# Mutating a nanobody against an acyl carrier protein

The surface this nanobody covers, on an acyl carrier protein from Alphaproteobacteria, is mostly helical. Acidic side chains lie among exposed isoleucine, valine and methionine residues, and neighbouring loops complete the site.

Target sequence: MSCNCIIEFNAAAYIRDRLCATVKHCLGIRVSEVKLGHRLIEDLHCDSIDHVEIAMAIEDRFGIAITDDEAARCSTVADYADLIGDKLKAAFPAAGGAQCAAS

Starting nanobody: QVQLVESGGGLVQTGDSLRLSCAASGRTFGIRIMGWFRQAPGKERELVAAILVSSGSTYYADFAKGRFTISRDNAKNMLYLRMSSLKPEDTAVYYCAAKQRIDYGGGYRTEKYWGQGTQVTVSS

Folding the sequences together gives this model.
């Protein structure tokens, strides 16, 4: 409780909320809610053009690049959350690691 | 309703270039993404390239990178795929596709459209 000078960034919640909203936006009223556990094909009924739109929208929203091979390995929304997390860690070293006592 | 008509396919030799065209007509307002897909005999349809209408951002399958270029002419409602360094494995029917957002007062839905396809055959 003494870490007022350390701001904890919850990357998982940040990614989840923005990613699920992005996928919902691409699919519109066709889906009522998007969750990490949803499978793109079986649960969200994405076809090839839906999937490419989702990948491109994620690139725009998060400022990352996604290769075709990386996108092809994502079967669930959670797979994309993991991919985004990996890309953001590479671009933005861990947030909330500032130390009050390091010295 | 949107109609997509492809053209420009044909028989070419290994190493040749070819440009495919796709004319979009009808009620085209709200098209948000267009793309090219291909299907070889006995294989599933696969993405070749896509372009976002608003930003012009492009996306390419790995086999297309460096050889194929997608582009769009906004004024003419035309989508293009320039294919160079063609190989026999590029032999397929190439389809134009589009996804359209349709607003209806309390939300929106999306509609998808496919062209009839144009055959590209690359001989060795």
């Amino acid at each position: 409780m003494s870490c007022n000078c350390i701001i904890e960034f919850n990357a998982a919640a940040y990614i989840r909320d923005r990613l699920c909203a992005t996928v919902k936006h691409c699919l519109g009223i066709r889906v009522s809610e998007v969750k990490l556990g949803h499978r793109l094909i079986e649960d969200l009924h994405c076809d090839s053009i839906d999937h490419v739109e989702i990948a491109m929208a994620i690139e725009d929203r998060f400022g990352i690049a996604i290769t075709d091979d990386e996108a092809a390995r994502c079967s669930t929304v959670a797979d994309y959350a993991d991919l985004i997390g990996d890309k953001l860690k590479a671009a933005f070293p861990a947030a909330g690691g500032a130390q009050c006592a390091a010295s | 309703q949107v109609q997509l008509v492809e053209s420009g396919g044909g028989l070419v030799q290994t190493g040749d270039s070819l440009r495919l065209s796709c004319a979009a007509s009808g009620r085209t307002f709200g098209i948000r993404i267009m793309g090219w897909f291909r299907q070889a005999p006995g294989k599933e349809r696969e993405l070749v390239a896509a372009i976002l209408v608003s930003s012009g951002s492009t996306y390419y399958a790995d086999f297309a990178k460096g050889r194929f270029t997608i582009s769009r002419d906004n004024a003419k409602n035309m989508l293009y795929l320039r294919m160079s360094s063609l190989k026999p494995e590029d032999t397929a029917v190439y389809y134009c596709a589009a996804k359209q957002r349709i607003d209806y007062g309390g939300g929106y839905r999306t509609e998808k459209y496919w062209g009839q396809g144009t055959q590209v055959t690359v001989s060795s």

Nothing here was measured: each complex was a computed model, and effects on binding were estimated from its interface. Residues are numbered sequentially along each chain, not by an antibody scheme.

In the starting model, the binder's CDR3 lysines, K99 and K112, paired with the target's acidic D47, D50 and E53. Binder Y59 in CDR2 lay across target V52, M56 and E59, while framework residues F37 and L47 covered target S48, I49 and V52. Each candidate added one mutation to the current lead, meaning the best design up to that point, and was compared with it.

## Candidate 1: K112L

K112L, in CDR3, was predicted to bind worse than the starting nanobody. The lysine had formed salt bridges with target D47 and D50 and rested against I49, although it also sat near the target's positively charged R30. The mutant could not be placed reliably on the target, so its contacts were unknown. Losing the charge pairing probably cost more than relief from that repulsion could repay.

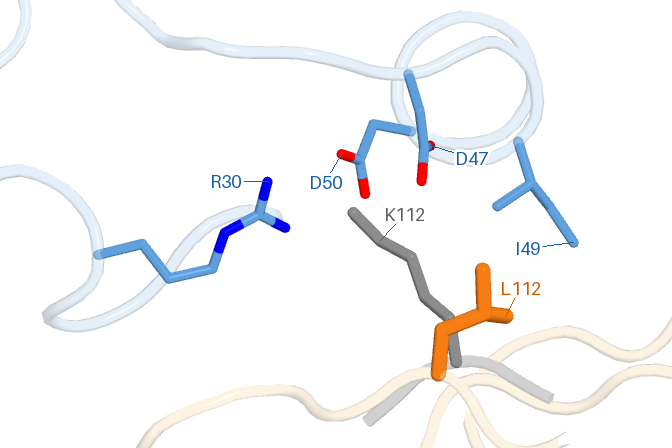
K112L beside target R30, D47, I49 and D50, with the old side chain gray, the new one orange and target residues blue. Dashes in these pictures mark polar contacts in a single prediction; the discussion ignores those that don't recur across predictions.

## Candidate 2: A50L

The CDR2 mutation A50L also ranked lower, leaving the starting design as the current lead. Alanine had only grazed target V52 and M56, and the leucine version gave no dependable model of the complex. A light contact can look like room to grow, but this space may have been too tight for leucine.

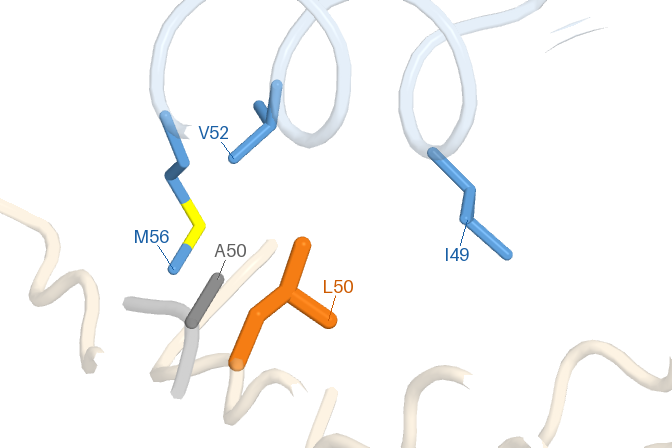
A50L with target I49, V52 and M56.

## Candidate 3: R109I

With R109I in CDR3, the nanobody was predicted to bind better, and it became the current lead. Arginine had made no consistent target contact, and isoleucine only brushed target I29. Elsewhere, binder Y59 gained packing against target A55, and target I49 gained contact with binder W114 while losing it with binder I33. The benefit may therefore have come from a small shift in how the nanobody sat.

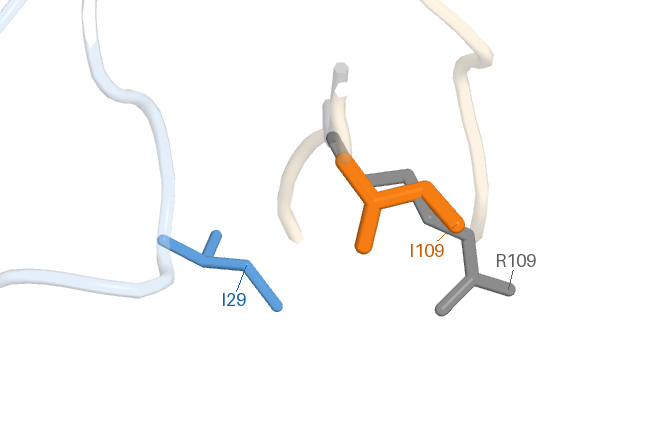
R109I alongside target I29.

## Candidate 4: K99R

K99R, in CDR3, was predicted to be severely damaging. Lysine had made salt bridges to target D50 and E53, hydrogen-bonded to the backbone of C26, and packed against I49 and E53. With arginine, no trustworthy binding arrangement emerged. Since the charge was preserved, the likely problem was shape: a broad, flat guanidinium group may not fit where lysine's compact tip did.

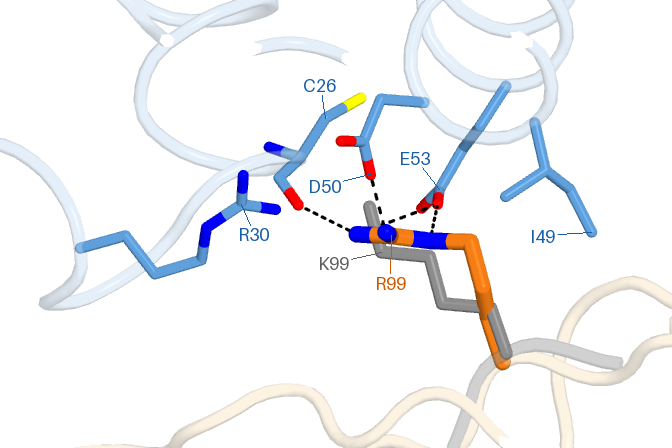
K99R among target C26, R30, I49, D50 and E53.

## Candidate 5: A97D

At the base of CDR3, A97D ranked far lower than the current lead. Alanine had nestled against target I49, whereas aspartate found no stable partner. Other contacts shifted too, with binder Y59 losing its hold on target A55, E59 and I66. A carboxylate is costly to strip of water, and was probably unwelcome beside a hydrophobic residue on an already acidic surface.

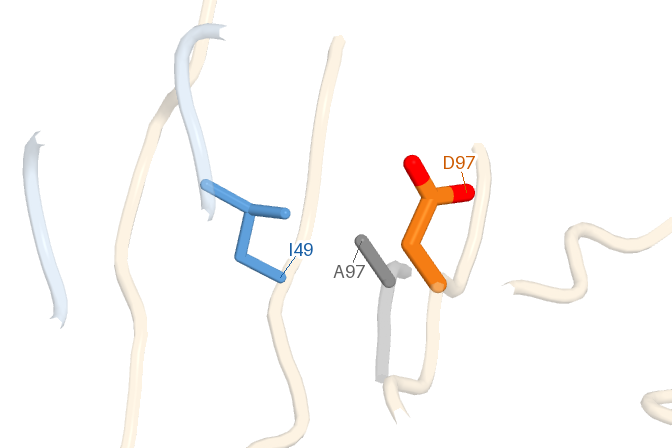
A97D next to target I49.

## Candidate 6: Y59F

The candidate carrying Y59F in CDR2 was predicted to bind far better, and this mutation joined R109I in the current lead. Removing the hydroxyl eliminated hydrogen bonds to the target backbone at I66, T67 and D68. The ring nevertheless stayed against target V52, A55, M56 and E59, and now lay against D68 as well.

An interface hydrogen bond replaces one to water, so it is not automatically a gain. Here the ring may have settled more comfortably without a polar group to accommodate.

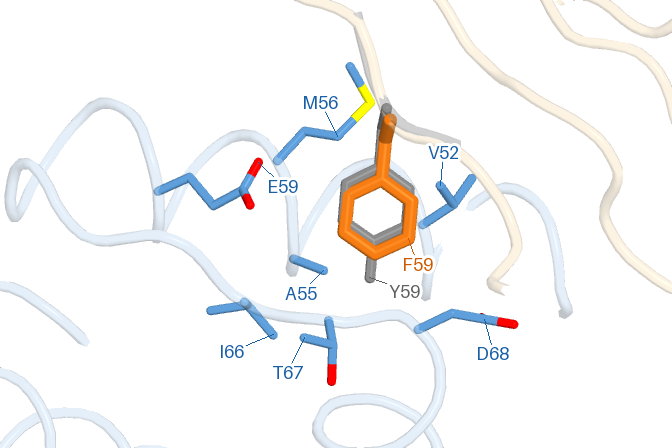
Y59F with target V52, A55, M56, E59 and I66 to D68.

## Candidate 7: F59L

F59L, at the same CDR2 position, ranked much lower, so phenylalanine stayed. Where the ring had spanned target V52, A55, M56, E59 and D68, leucine reached only M56. Binder A50 also lost its contact with target V52. Hydrophobicity alone appeared insufficient for a patch suited to the breadth of an aromatic ring.

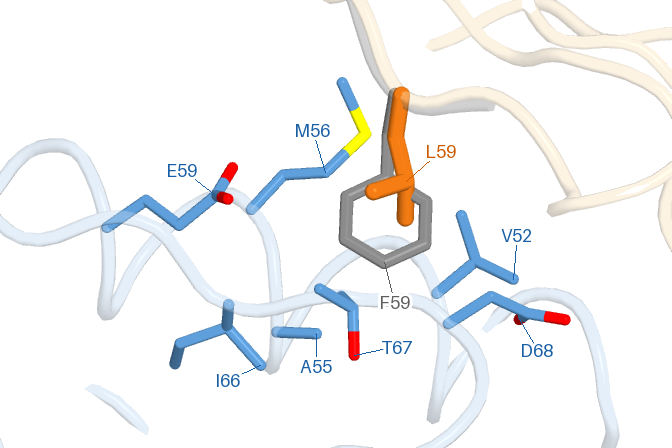
F59L facing target V52, A55, M56, E59 and I66 to D68.

## Candidate 8: A50N

Introducing A50N into CDR2 was predicted to be highly damaging. In the current lead, alanine sat against target V52, while the asparagine variant could not be positioned with any certainty. Both a larger nonpolar residue and a larger polar one had now fared badly here, suggesting a limit on size. Burying an amide may have added a further penalty.

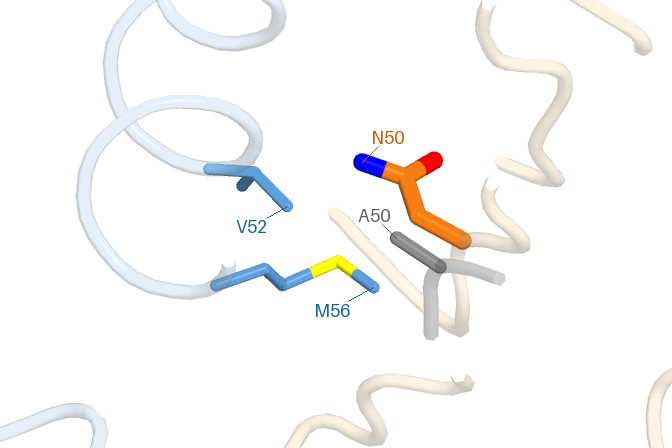
A50N near target V52 and M56.

## Candidate 9: L52I

L52I, in CDR2, was predicted to be tolerated, but offered no advantage and was not kept. Isoleucine leaned on target M56 just as leucine had. Contacts elsewhere were traded, with binder I33 replacing binder A97 against target I49, for example. The branching of this side chain seemed to matter little.

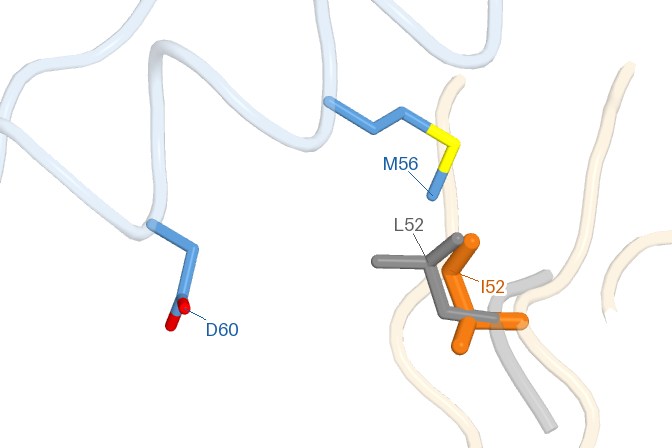
L52I beside target M56 and D60.

## Candidate 10: I109W

The CDR3 mutation I109W left the ranking essentially unchanged, and isoleucine remained. Despite its size, tryptophan made only the same glancing contact with target I29. A salt bridge between binder R32 and target E53 disappeared without evident cost. Extra bulk presumably achieved little because it covered little extra target surface.

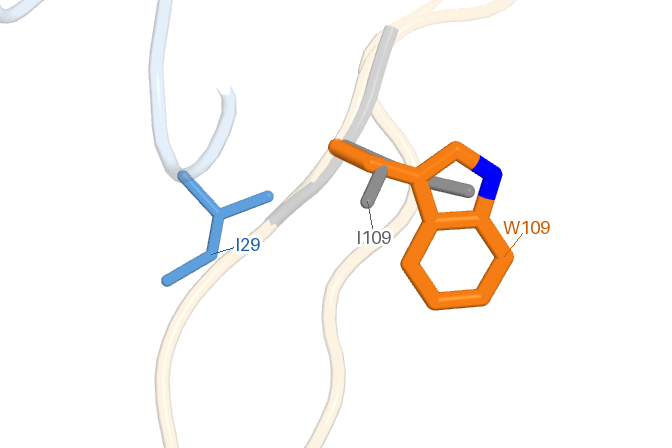
I109W with target I29.

## Candidate 11: T110V

One position further along CDR3, T110V ranked about level with the current lead and was set aside. Threonine had skimmed target C26, and the similarly sized valine skimmed C26, L27 and G28, while binder A97 lost its packing on target I49. Such faint contacts suggested that neither a hydroxyl nor a methyl group contributed much here.

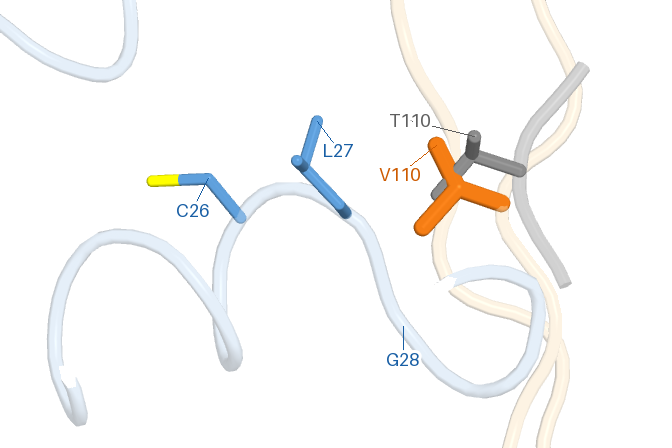
T110V alongside target C26, L27 and G28.

## Candidate 12: K112E

Reversing a CDR3 charge with K112E was predicted to make binding far worse. Glutamate still packed against target D47 and I49, but the salt bridges to D47 and D50 gave way to close encounters between negative charges. Binder K99 also ended up near the target's like-charged R30. Because the local packing survived, electrostatics was the most plausible cause.

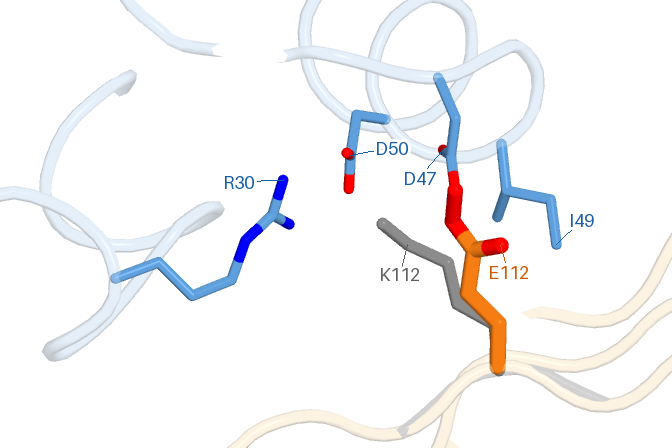
K112E among target R30, D47, I49 and D50.

## Candidate 13: Y108R

Y108R, in CDR3, ranked far below the current lead. Arginine retained tyrosine's packing and hydrogen bond with target H25, along with the main-chain bond to I29, but lost the bond to the H25 backbone and the contact with G28. Farther away, binder A97 and W114 both came off target I49. That wider disturbance may have mattered, and added positive charge was evidently not favored everywhere on this acidic target.

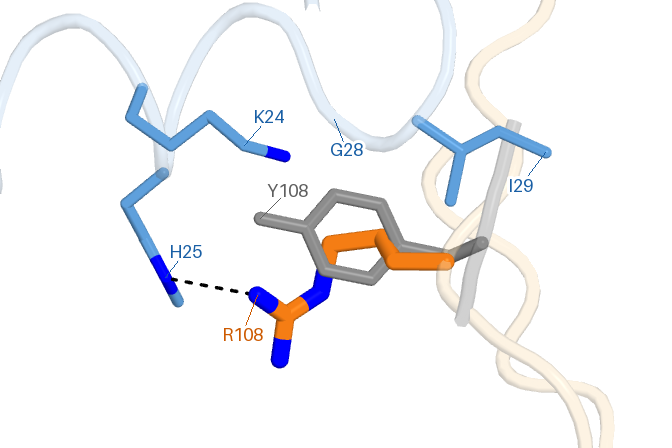
Y108R with target K24, H25, G28 and I29.

## Candidate 14: Y108I

At the same position, Y108I was predicted to be roughly neutral, and tyrosine was retained. Isoleucine kept only the main-chain hydrogen bond to target I29. However, binder R101 now packed against target H25 and bonded to its backbone, and binder I109 settled against target I29.

These neighbours may have compensated for the missing ring. Isoleucine kept less of tyrosine's direct contact than arginine had, yet fared better, which shows why the whole interface needs inspecting.

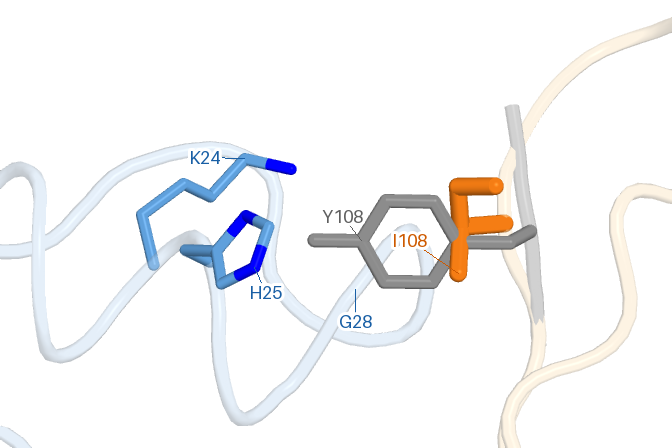
Y108I near target K24, H25 and G28.

## Candidate 15: I109L

I109L, in CDR3, was predicted to bind about as well as the current lead and was not adopted. Leucine turned the marginal contact with target I29 into fuller packing, while binder R32 lost its salt bridge to target E53. With isoleucine, tryptophan and leucine all comparable, the earlier gain here may have owed more to removing arginine than to a particular nonpolar shape.

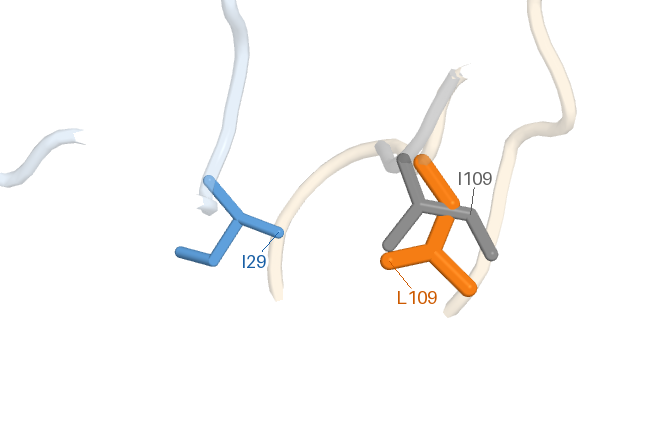
I109L next to target I29.

## Candidate 16: L52E

The CDR2 mutation L52E was predicted to be advantageous, and it entered the current lead alongside R109I and Y59F. Leucine had packed against target M56, which glutamate scarcely reached. Binder R32 lost its salt bridge with target E53, and binder D62 was no longer close to the like-charged target D68. Easing that repulsion might have helped, but the contacts did not clearly explain the gain.

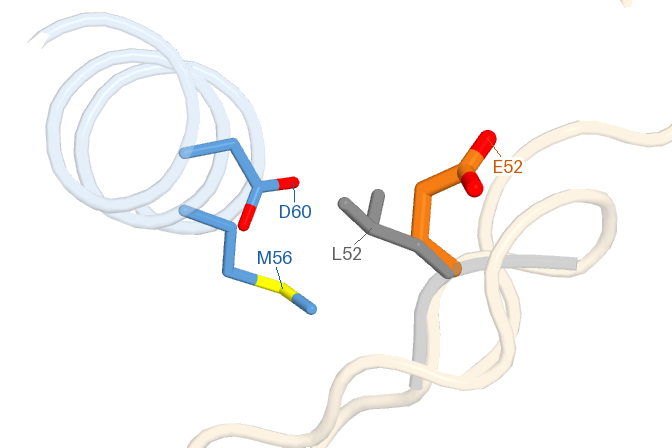
L52E beside target M56 and D60.

## Candidate 17: I33L

In CDR1, I33L ranked neither appreciably higher nor lower, and was not carried forward. Leucine preserved isoleucine's packing against target E53 and extended it to M56. The added contact was apparently too minor to distinguish these similar side chains.

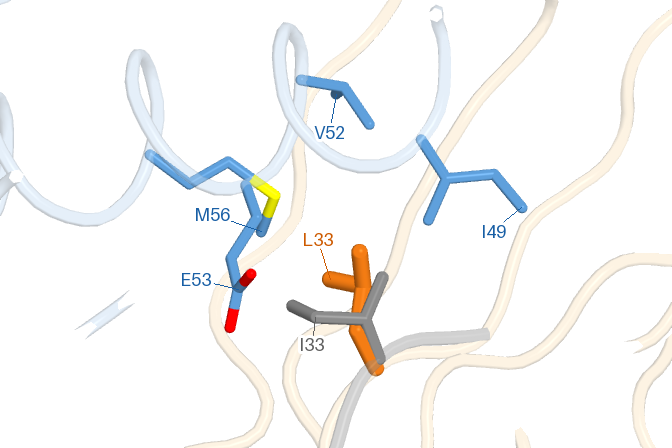
I33L with target I49, V52, E53 and M56.

## Candidate 18: K112E

Made again in the updated lead, K112E was once more predicted to bind far worse. Glutamate kept contact with target I49 but lost the packing on D47, and faced D47 and D50 with a like charge where lysine had formed salt bridges. Binder A50 also slipped off target V52. The same result in a second background strengthened the case for a positive charge at this CDR3 position.

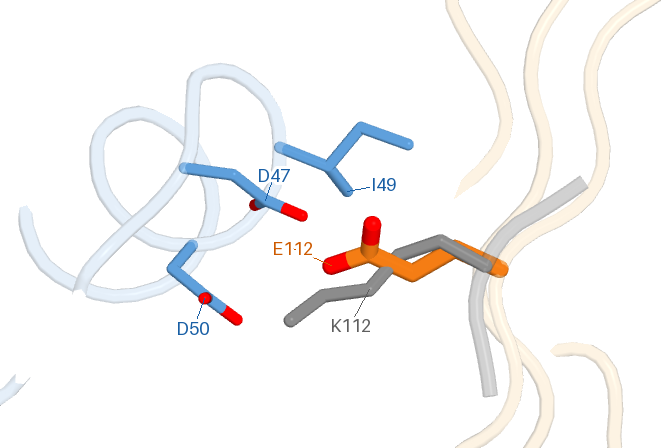
K112E facing target D47, I49 and D50.

## Candidate 19: I51A

Shortening a CDR2 side chain with I51A was predicted to be tolerated without benefit, so the current lead stood. Isoleucine and alanine each made only slight contact with target M56, suggesting a minor role in the interface. That does not establish whether the nanobody's own fold would be equally stable.

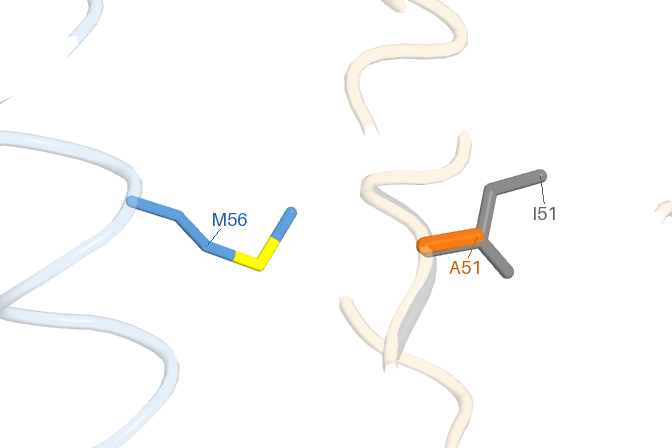
I51A near target M56.

## The resulting design

The best design combined L52E, Y59F and R109I. It ranked far higher than the starting nanobody, and its interface was predicted with confidence.

Final nanobody: QVQLVESGGGLVQTGDSLRLSCAASGRTFGIRIMGWFRQAPGKERELVAAIEVSSGSTFYADFAKGRFTISRDNAKNMLYLRMSSLKPEDTAVYYCAAKQRIDYGGGYITEKYWGQGTQVTVSS

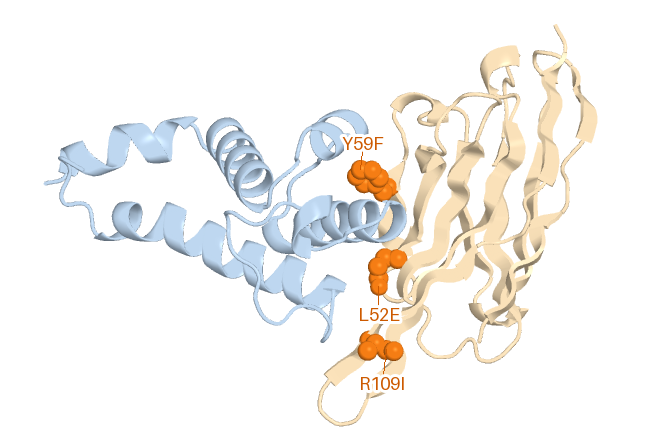
The whole final complex, with the target pale blue, the binder pale orange and the side chains of L52E, Y59F and R109I as orange spheres.

## What this target wants from a binder

The predictions favor lysines at binder positions 99 and 112, facing the target's acidic D47, D50 and E53. They also favor phenylalanine at 59, spread over the target patch around V52, A55 and M56. Alanine suits binder positions 50 and 97, against target V52 and I49, with framework F37, L47 and W114 completing the packing.

There is more freedom elsewhere on the binder. Position 109 accepts several hydrophobic residues in place of arginine, 108 accepts tyrosine or isoleucine, and 52 favors glutamate for reasons that remain unclear. The changes tried at 33, 51 and 110 made little difference.

The models argue against enlarging position 50, placing an acid at 97, replacing the ring at 59 with leucine, removing or reversing the charge at 112, and putting arginine at 99 or 108.